The target is RPR2, a protein from Hepatospora eriocheir, and the sequence used may represent just one domain of it. Its binding site combines helical surfaces, strands and a loop, with greasy patches lying among positively charged side chains. The binder is a nanobody, numbered sequentially along its chain rather than by an antibody scheme.

Target sequence: MKKNNISVLEQINYLYKLAIKFPENKSFIKKIVNLTNHNQIKLGKLKRTICFKCNKVLILNKNLLMNYIKKESGFGLSRKCTECQSEKFYVFRNKK

Starting nanobody: QVQLVETGGGLVQPGGSLRLSCTASGFTLEFFDMTWYRQAPGKQRELVAVIKSDDGSTNYTDSVRGRFTISRDNTKNMVYLQMNSLKPEDTAVYYCNVDFMDSWGQGTQVTVSS

In silico complex, binder last:
């Protein structure tokens, strides 16, 4: 099972590059989701780059709005998908 | 359409400073590790600096550590390279890059000469 994950990860990376190049085509993200579910793979960093309700890569000023926001939890970045209106807030780590 | 455009190069004396800018379009810069490379005449392209997408941590090649600072503005989709204490050996064309991009931009020329 785990030996096959390298080939599946390569397929996921290829599909992700296609989703960037053809952002209106939902099939590439849908295929990634199917591959991750079937092979029990975690997407890690790629998760925050995808709107799973819309099955699209989030592209700034196309389907993604971002704003710097200061909250009680700290300074951070708000990300909003303009198609489904979902929004997430990410706090920047403090440096010294 | 994915594009990276480098600006801010120029002619500067040793000890001077320059700030390079890289404008990204067609993808969300924040989501990817961004790198600066440089290529001096007759040499291979070399990595200069990286800023990581996950926590914003930075790393540098030894020859520029302490002199150059990579940073980004994710709401403007831009990455920067602040270059201080410039030396003649920093003379090169500078490129920004992201790993899924198949080609290089035009780059921006930095020339350090007295």
């Amino acid at each position: 099972m785990k030996k096959n994950n390298i080939s599946v990860l390569e397929q996921i990376n290829y599909l992700y590059k296609l989703a960037i190049k053809f952002p209106e085509n939902k099939s590439f993200i849908k295929k990634i989701v199917n591959l991750t579910n079937h092979n029990q793979i975690k997407l890690g960093k790629l998760k925050r780059t995808i709107c799973f309700k819309c099955n699209k890569v989030l592209i700034l000023n196309k389907n993604l709005l971002m704003n710097y926001i200061k909250k009680e939890s700290g300074f951070g970045l708000s990300r909003k998908c303009t198609e489904c209106q979902s929004e997430k807030f990410y706090v920047f780590r403090n440096k010294k | 359409q994915v594009q990276l455009v480098e600006t801010g190069g120029g002619l500067v004396q040793p000890g001077g400073s320059l700030r390079l800018s890289c404008t990204a379009s067609g993808f969300t810069l924040e989501f990817f590790d961004m790198t600066w490379y440089r290529q001096a005449p007759g040499k291979q392209r070399e990595l200069v600096a990286v800023i990581k997408s996950d926590d914003g941590s930075t790393n540098y090649t030894d020859s520029v550590r302490g002199r150059f600072t990579i940073s980004r503005d994710n709401t403007k989709n831009m990455v920067y390279l602040q270059m201080n204490s410039l030396k003649p050996e920093d003379t090169a064309v500078y490129y920004c890059n992201v790993d899924f991009m198949d080609s290089w931009g035009q780059g921006t020329q930095v020339t350090v000469s007295s």

All structures and changes in binding described here are computed, and none has been confirmed by measurement.

At the start, the binder's CDR1 loop places F31 against target R48, T49, L58, L64 and R79, and F32 against target Y16 and I20, while its E30 forms a salt bridge with target R79. CDR2 lies by target K45 and R48, and CDR3 by target K17, I20 and K21. Each variant makes substitutions in the incumbent, the best design so far, and is compared with it.

Q: Does F32I+S53E bring about stronger predicted binding than the starting design has?

A: No, predicted binding weakens, and the variant cannot be placed reliably. In the incumbent, F32 rests against target Y16 and I20, and the backbone of S53 hydrogen-bonds to target R48. Isoleucine may cover that patch less well than a flat ring, but either substitution could be responsible.

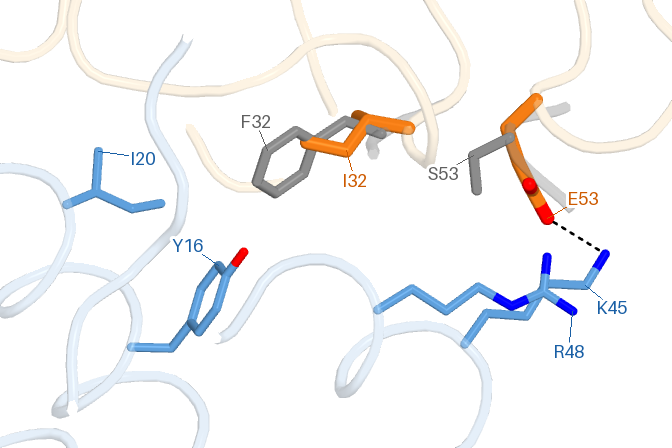
F32I and S53E near target Y16, I20, K45 and R48, with old side chains gray, new ones orange and target residues blue. Dashes in these pictures mark polar contacts in a single prediction; the text counts only contacts that most of the models share.

Q: Can you tell whether K52R+M101L damages the modelled interface?

A: No, it likely benefits binding greatly, and this variant becomes the incumbent. In CDR3, M101 has no lasting contact, whereas L101 settles against target I20. Neighbouring F100 leaves I20 and gains target N13 and Y16. R52, like the lysine before it, sits near the similarly charged target K45. Better hydrophobic packing by CDR3 is the plausible explanation, though the substitutions are not tested separately.

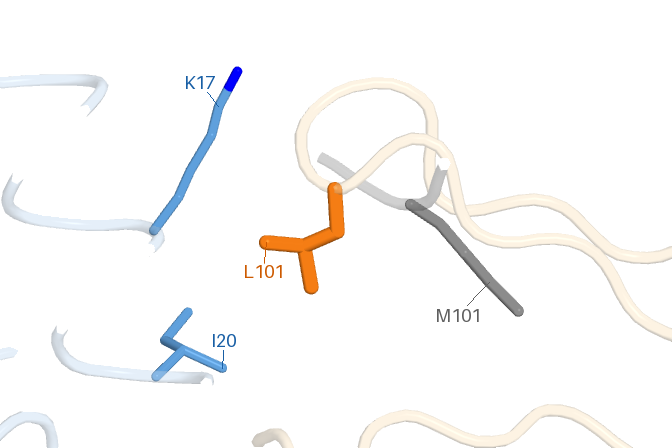
M101L beside target K17 and I20.

Q: Is F31I+L101P predicted to make the binder stickier toward the target?

A: No, likely far less sticky, with no dependable binding pose. The incumbent's F31 nestles among target T49, L58, L64 and R79, and its L101 covers target I20. Isoleucine offers less surface than phenylalanine and proline constrains the backbone, so both patches may suffer.

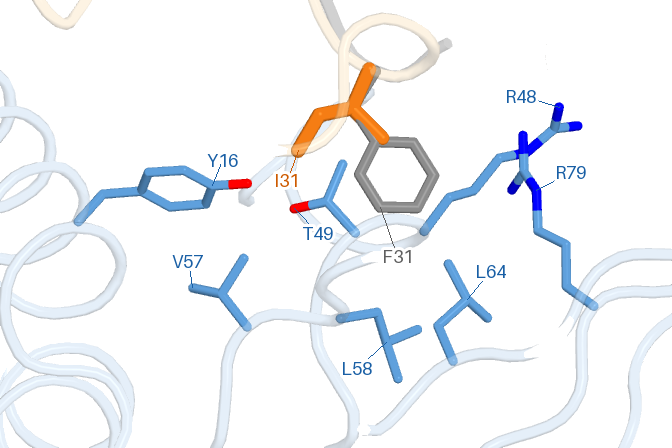
F31I, overlaid on the earlier pose, near target T49, L58, L64 and R79.

Q: Does F32V+F100L strengthen predicted binding?

A: No, predicted binding weakens sharply, and no convincing complex emerges. Both lost rings lie on the same target helix: F32 against Y16 and I20, and F100 against N13, Y16 and K17, with a backbone hydrogen bond to K17. The replacements are hydrophobic too, which suggests that size and shape matter here.

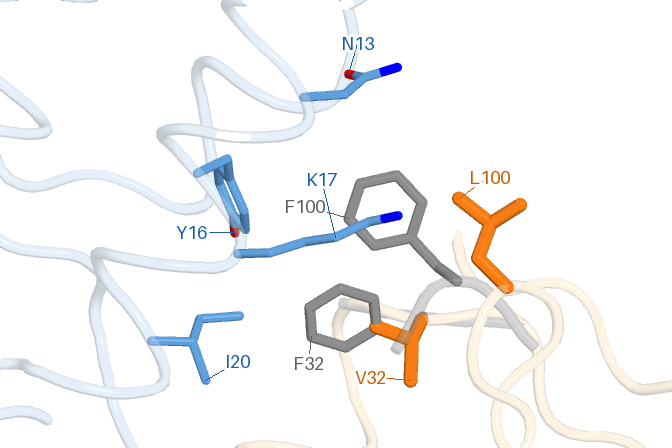
F32V and F100L, overlaid on the earlier pose, near target N13, Y16, K17 and I20.

Q: Would you expect R52K+D99E to damage the interface?

A: No, it likely benefits binding, and the variant takes over as incumbent, keeping L101. R52 lies close to target K45, while the restored lysine makes no persistent contact, so some repulsion may be relieved. Neither aspartate nor glutamate at CDR3 position 99 touches the target steadily, so the contacts explain little of the gain.

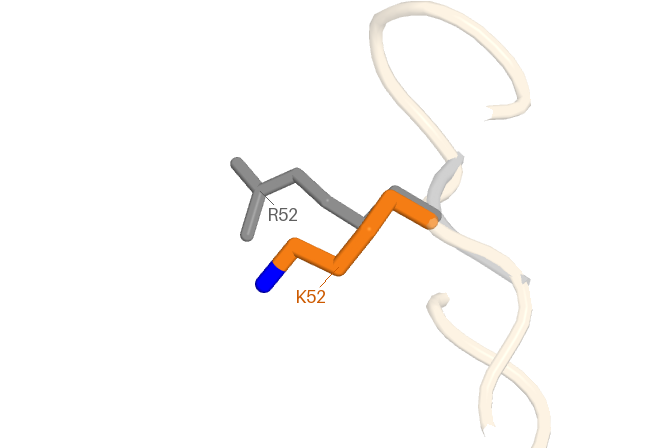
R52K, with no target residue near enough to be drawn.

Q: Is L29F+S53A likely to make the binder stickier?

A: No, it is predicted to be much less sticky, and its placement is uncertain. L29 has no regular target contact, so a bulky ring there might disturb the shape of CDR1. S53 hydrogen-bonds to target R48 through its backbone, which alanine also has, so that contact offers no direct explanation.

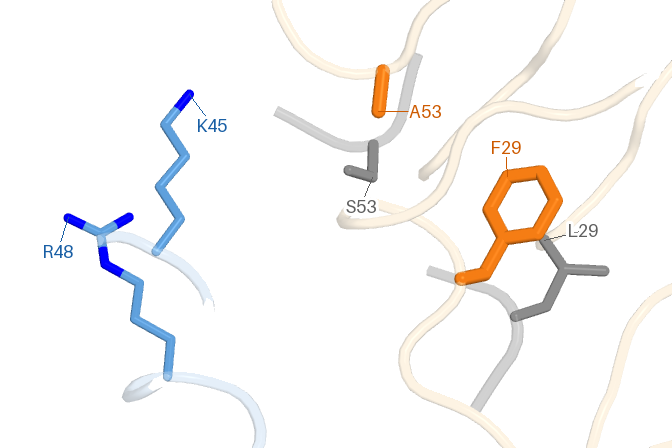
L29F and S53A, with target K45 and R48.

Q: Does D54L+F100Y give stronger predicted binding than the incumbent?

A: Yes, stronger binding is predicted, and both substitutions are carried forward. In CDR2, D54 touches target K45, while L54 lies against both K45 and R48, whose long carbon stems can suit a hydrophobic partner. Y100 keeps the phenylalanine's contacts with target N13 and Y16 and its backbone bond to K17, adding packing against K17 and a hydrogen bond to N13. These gains apparently outweigh the loss of the bond from binder S53 to target R48.

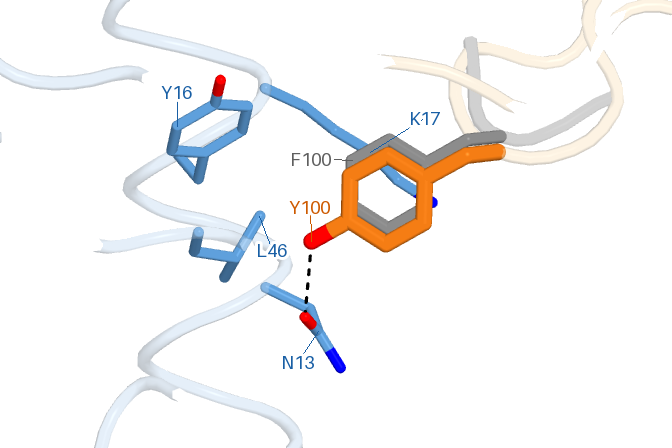
F100Y among target N13, Y16, K17 and L46.

Q: Can you tell whether G26M+D102E harms the modelled interface?

A: Yes, binding likely suffers badly, and no trustworthy pose is found. G26, in CDR1, only grazes target I20 and I59, and D102, in CDR3, has no stable contact in the incumbent. Methionine may crowd the target or restrict a bend that glycine allows, but the contacts leave the cause open.

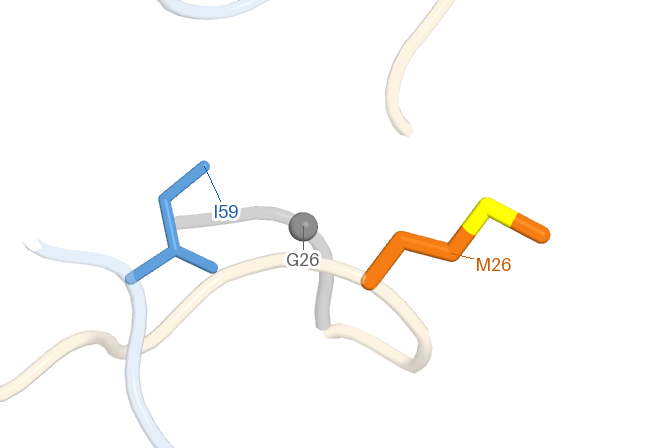
G26M, overlaid on the earlier pose, beside target I59.

Q: Is L54Q+Y100L expected to make the binder stickier?

A: No, likely far less sticky. Polar Q54 merely brushes target R48, where leucine lies along both K45 and R48. L100 touches target L46 but gives up the tyrosine's packing and hydrogen bonds along N13, Y16 and K17. Binder E30 and F31 pick up contacts with target R48, including a salt bridge from E30, and F31 loses target M66. The new contacts evidently do not compensate.

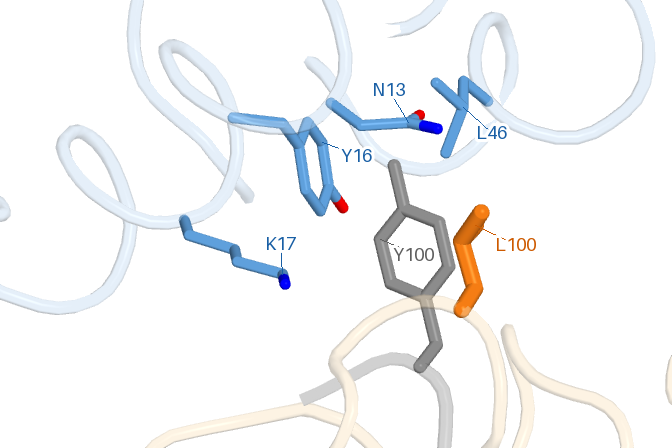
Y100L near target N13, Y16, K17 and L46.

Q: Does E30S+Y100I bring about stronger computed binding?

A: No, computed binding weakens greatly, leaving no credible docking arrangement. E30 touches target M66 and pairs with target R79, a salt bridge that short, neutral serine cannot make. Isoleucine lacks both the ring and the hydroxyl that Y100 presents to the helix around target N13. Either loss could matter.

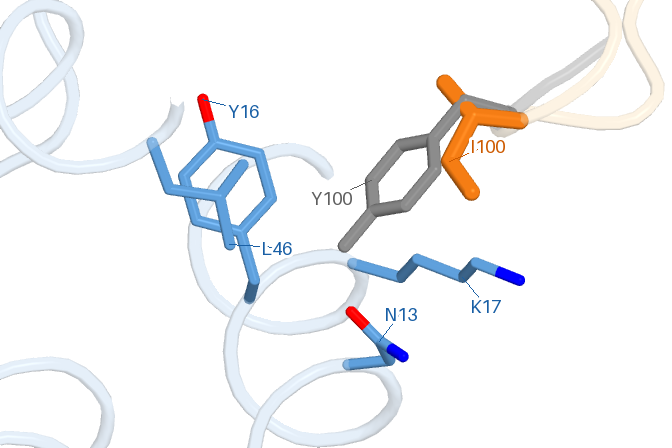
Y100I, overlaid on the earlier pose, near target N13, Y16, K17 and L46.

Q: Would you expect F32V+L101K to damage the interface?

A: Yes, binding likely suffers severely, and the binder's position cannot be established. F32 and L101 both contact target I20, with F32 also reaching target Y16. Shrinking one and charging the other probably leaves this hydrophobic patch poorly covered.

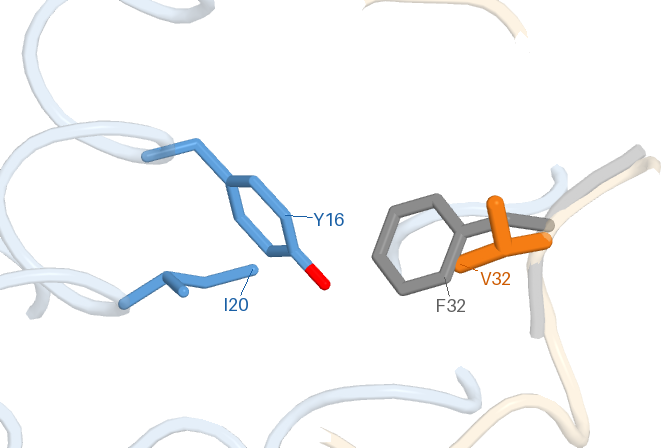
F32V, overlaid on the earlier pose, beside target Y16 and I20.

Q: Is F27L+F31W likely to make the binder stickier?

A: No, it is predicted to be far less sticky, with no reliable pose. F27 hardly reaches target I59, though it may support CDR1 from within. F31 is surrounded by target T49, L58, L64, M66 and R79, and tryptophan may be too large for that space.

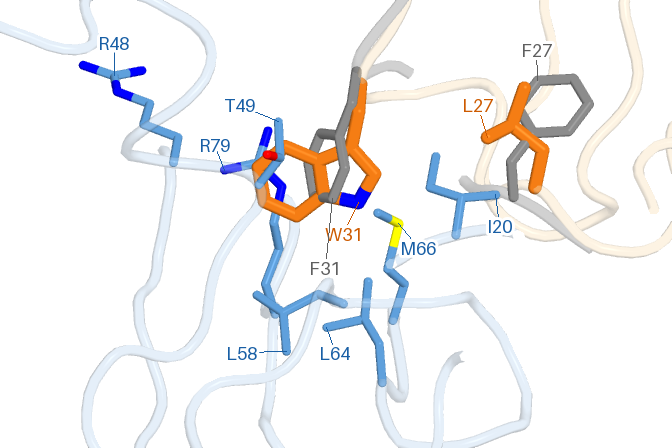
F27L and F31W, overlaid on the earlier pose, near target I20, T49, L58, L64, M66 and R79.

Q: Does S53A+Y100F improve on the incumbent's predicted binding?

A: No, predicted binding weakens. Position 53 just skims target K45 as either serine or alanine. F100 retains the packing against target N13, Y16 and K17 and the backbone bond to K17, but loses the hydrogen bond to N13. This points to the tyrosine hydroxyl as useful, although S53A may contribute to the decline.

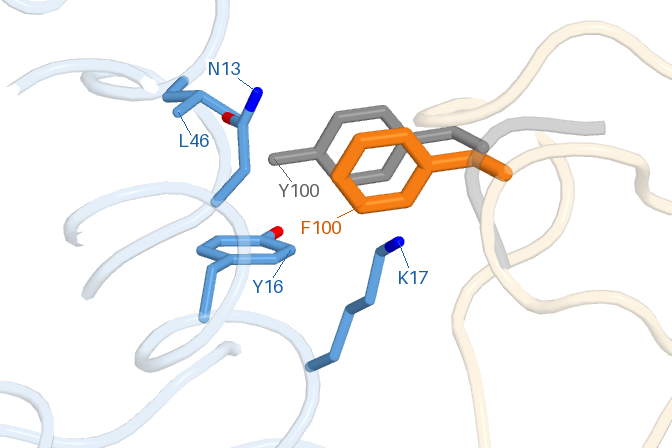
Y100F among target N13, Y16, K17 and L46.

Q: Can you tell whether F31Y+S53L damages the modelled interface?

A: Yes, binding likely suffers heavily, and the complex is not modelled with confidence. Tyrosine would bring a polar hydroxyl into the largely greasy surroundings of F31, which include target L58, L64 and M66. Leucine adds bulk where S53 only skirts target K45. Their effects cannot be separated.

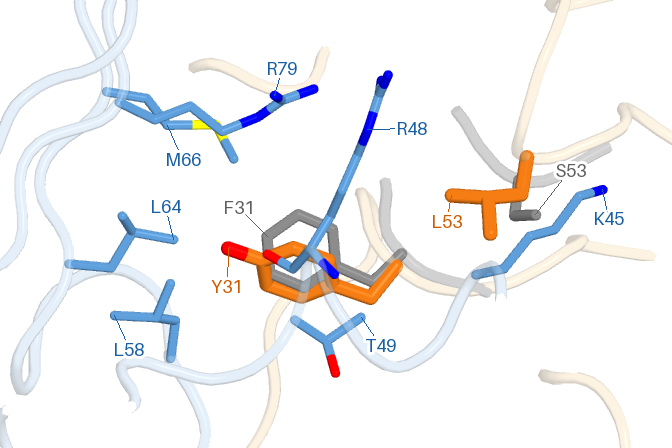
F31Y and S53L, overlaid on the earlier pose, near target K45, R48, L58, L64 and M66.

Q: Is L54H+D102I predicted to make the binder stickier?

A: No, likely much less sticky, and no clear binding mode remains. Histidine is more polar than leucine and may fit poorly along target K45 and R48. D102 has no steady partner, but replacing it removes a negative charge near a positively charged target, which might also hurt.

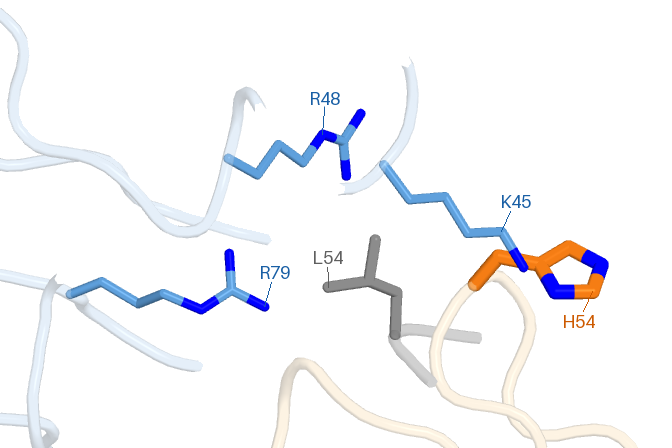
L54H, overlaid on the earlier pose, near target K45, R48 and R79.

Q: Does S53A+E99D produce stronger predicted binding?

A: No, predicted binding falls steeply, and the pose becomes unreliable. S53 has only a glancing contact with target K45, and E99 has no lasting one, so contacts do not explain this. Alanine at 53 keeps a pose when paired with Y100F, and glutamate at 99 arrives in an improved variant, which hints at an indirect role for E99.

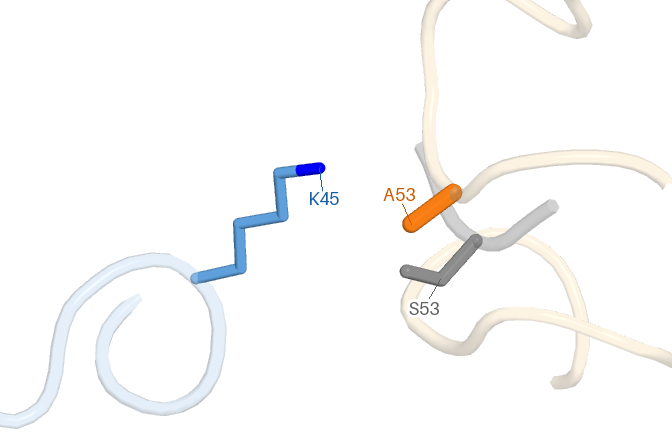
S53A beside target K45.

Q: Would you expect E30I+F31H to damage the interface?

A: Yes, binding likely suffers greatly, and the binder settles in a different position. I30 loses the salt bridge to target R79 and the contact with M66, only grazing target L77 and F92. H31 keeps target T49 but leaves L58, L64, M66 and R79. Binder F32 also comes away from target I20, suggesting that this pair helps hold CDR1 in place.

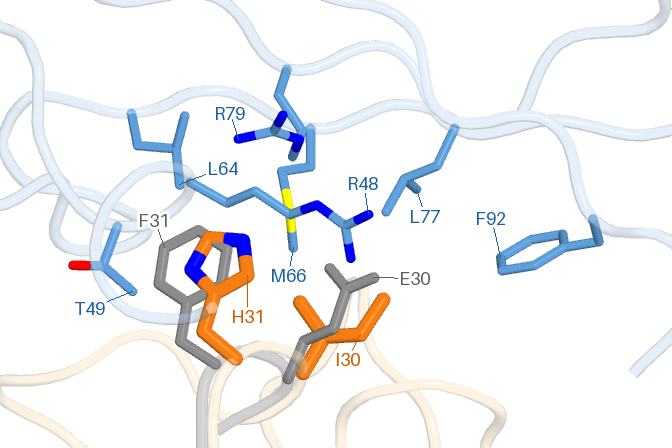
E30I and F31H near target T49, L64, M66, L77, R79 and F92.

Q: Is S53Q+Y100E likely to make the binder stickier?

A: No, it is predicted to be far less sticky, without a believable pose. Glutamate might seem a match for target K17, but it cannot reproduce the broad ring that Y100 lays against N13, Y16 and K17. Glutamine also enlarges position 53, next to target K45, and may share responsibility.

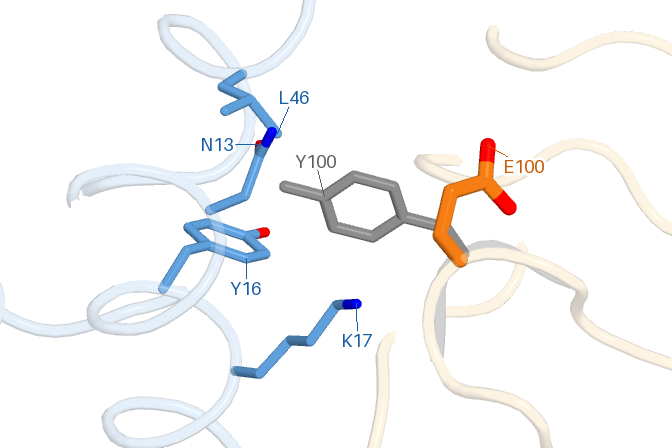
Y100E, overlaid on the earlier pose, near target N13, Y16, K17 and L46.

The best design overall carries D54L+D99E+F100Y+M101L relative to the start. Its predicted binding is far better than the starting design's, and its modelled interface is moderately confident.

Final nanobody: QVQLVETGGGLVQPGGSLRLSCTASGFTLEFFDMTWYRQAPGKQRELVAVIKSLDGSTNYTDSVRGRFTISRDNTKNMVYLQMNSLKPEDTAVYYCNVEYLDSWGQGTQVTVSS

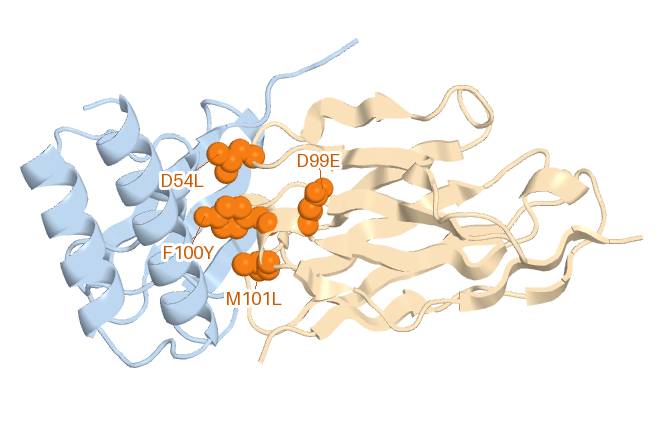
The whole final complex, with the target pale blue, the binder pale orange and side chains that differ from the start as orange spheres.

For this target, the predictions favor ring and hydrophobic contacts along its helix from N13 to I20: tyrosine at binder position 100, hydrogen-bonding to N13, phenylalanine at 32, and leucine at 101 against I20. They also favor phenylalanine at 31 among target T49, L58, L64, M66 and R79, glutamate at 30 to pair with R79, and leucine at 54 along target K45 and R48. Glutamate at 99 is worth keeping, although its role is unclear.

Other binder contacts persist without being tested. T28 hydrogen-bonds to the backbone of target L58 and L60, while in the framework D73 hydrogen-bonds to target Y68, T75 rests against M66, N67 and Y68, and N77 touches L60.

The predictions argue against losing the ring at binder position 32 or 100, changing the size or polarity of F31, removing the charge at 30, and putting polar residues at 54 or lysine or proline at 101. No variant that alters G26, F27, L29, S53 or D102 is favored either. Because every substitution comes with a partner, these preferences are inferences, best supported where several variants agree.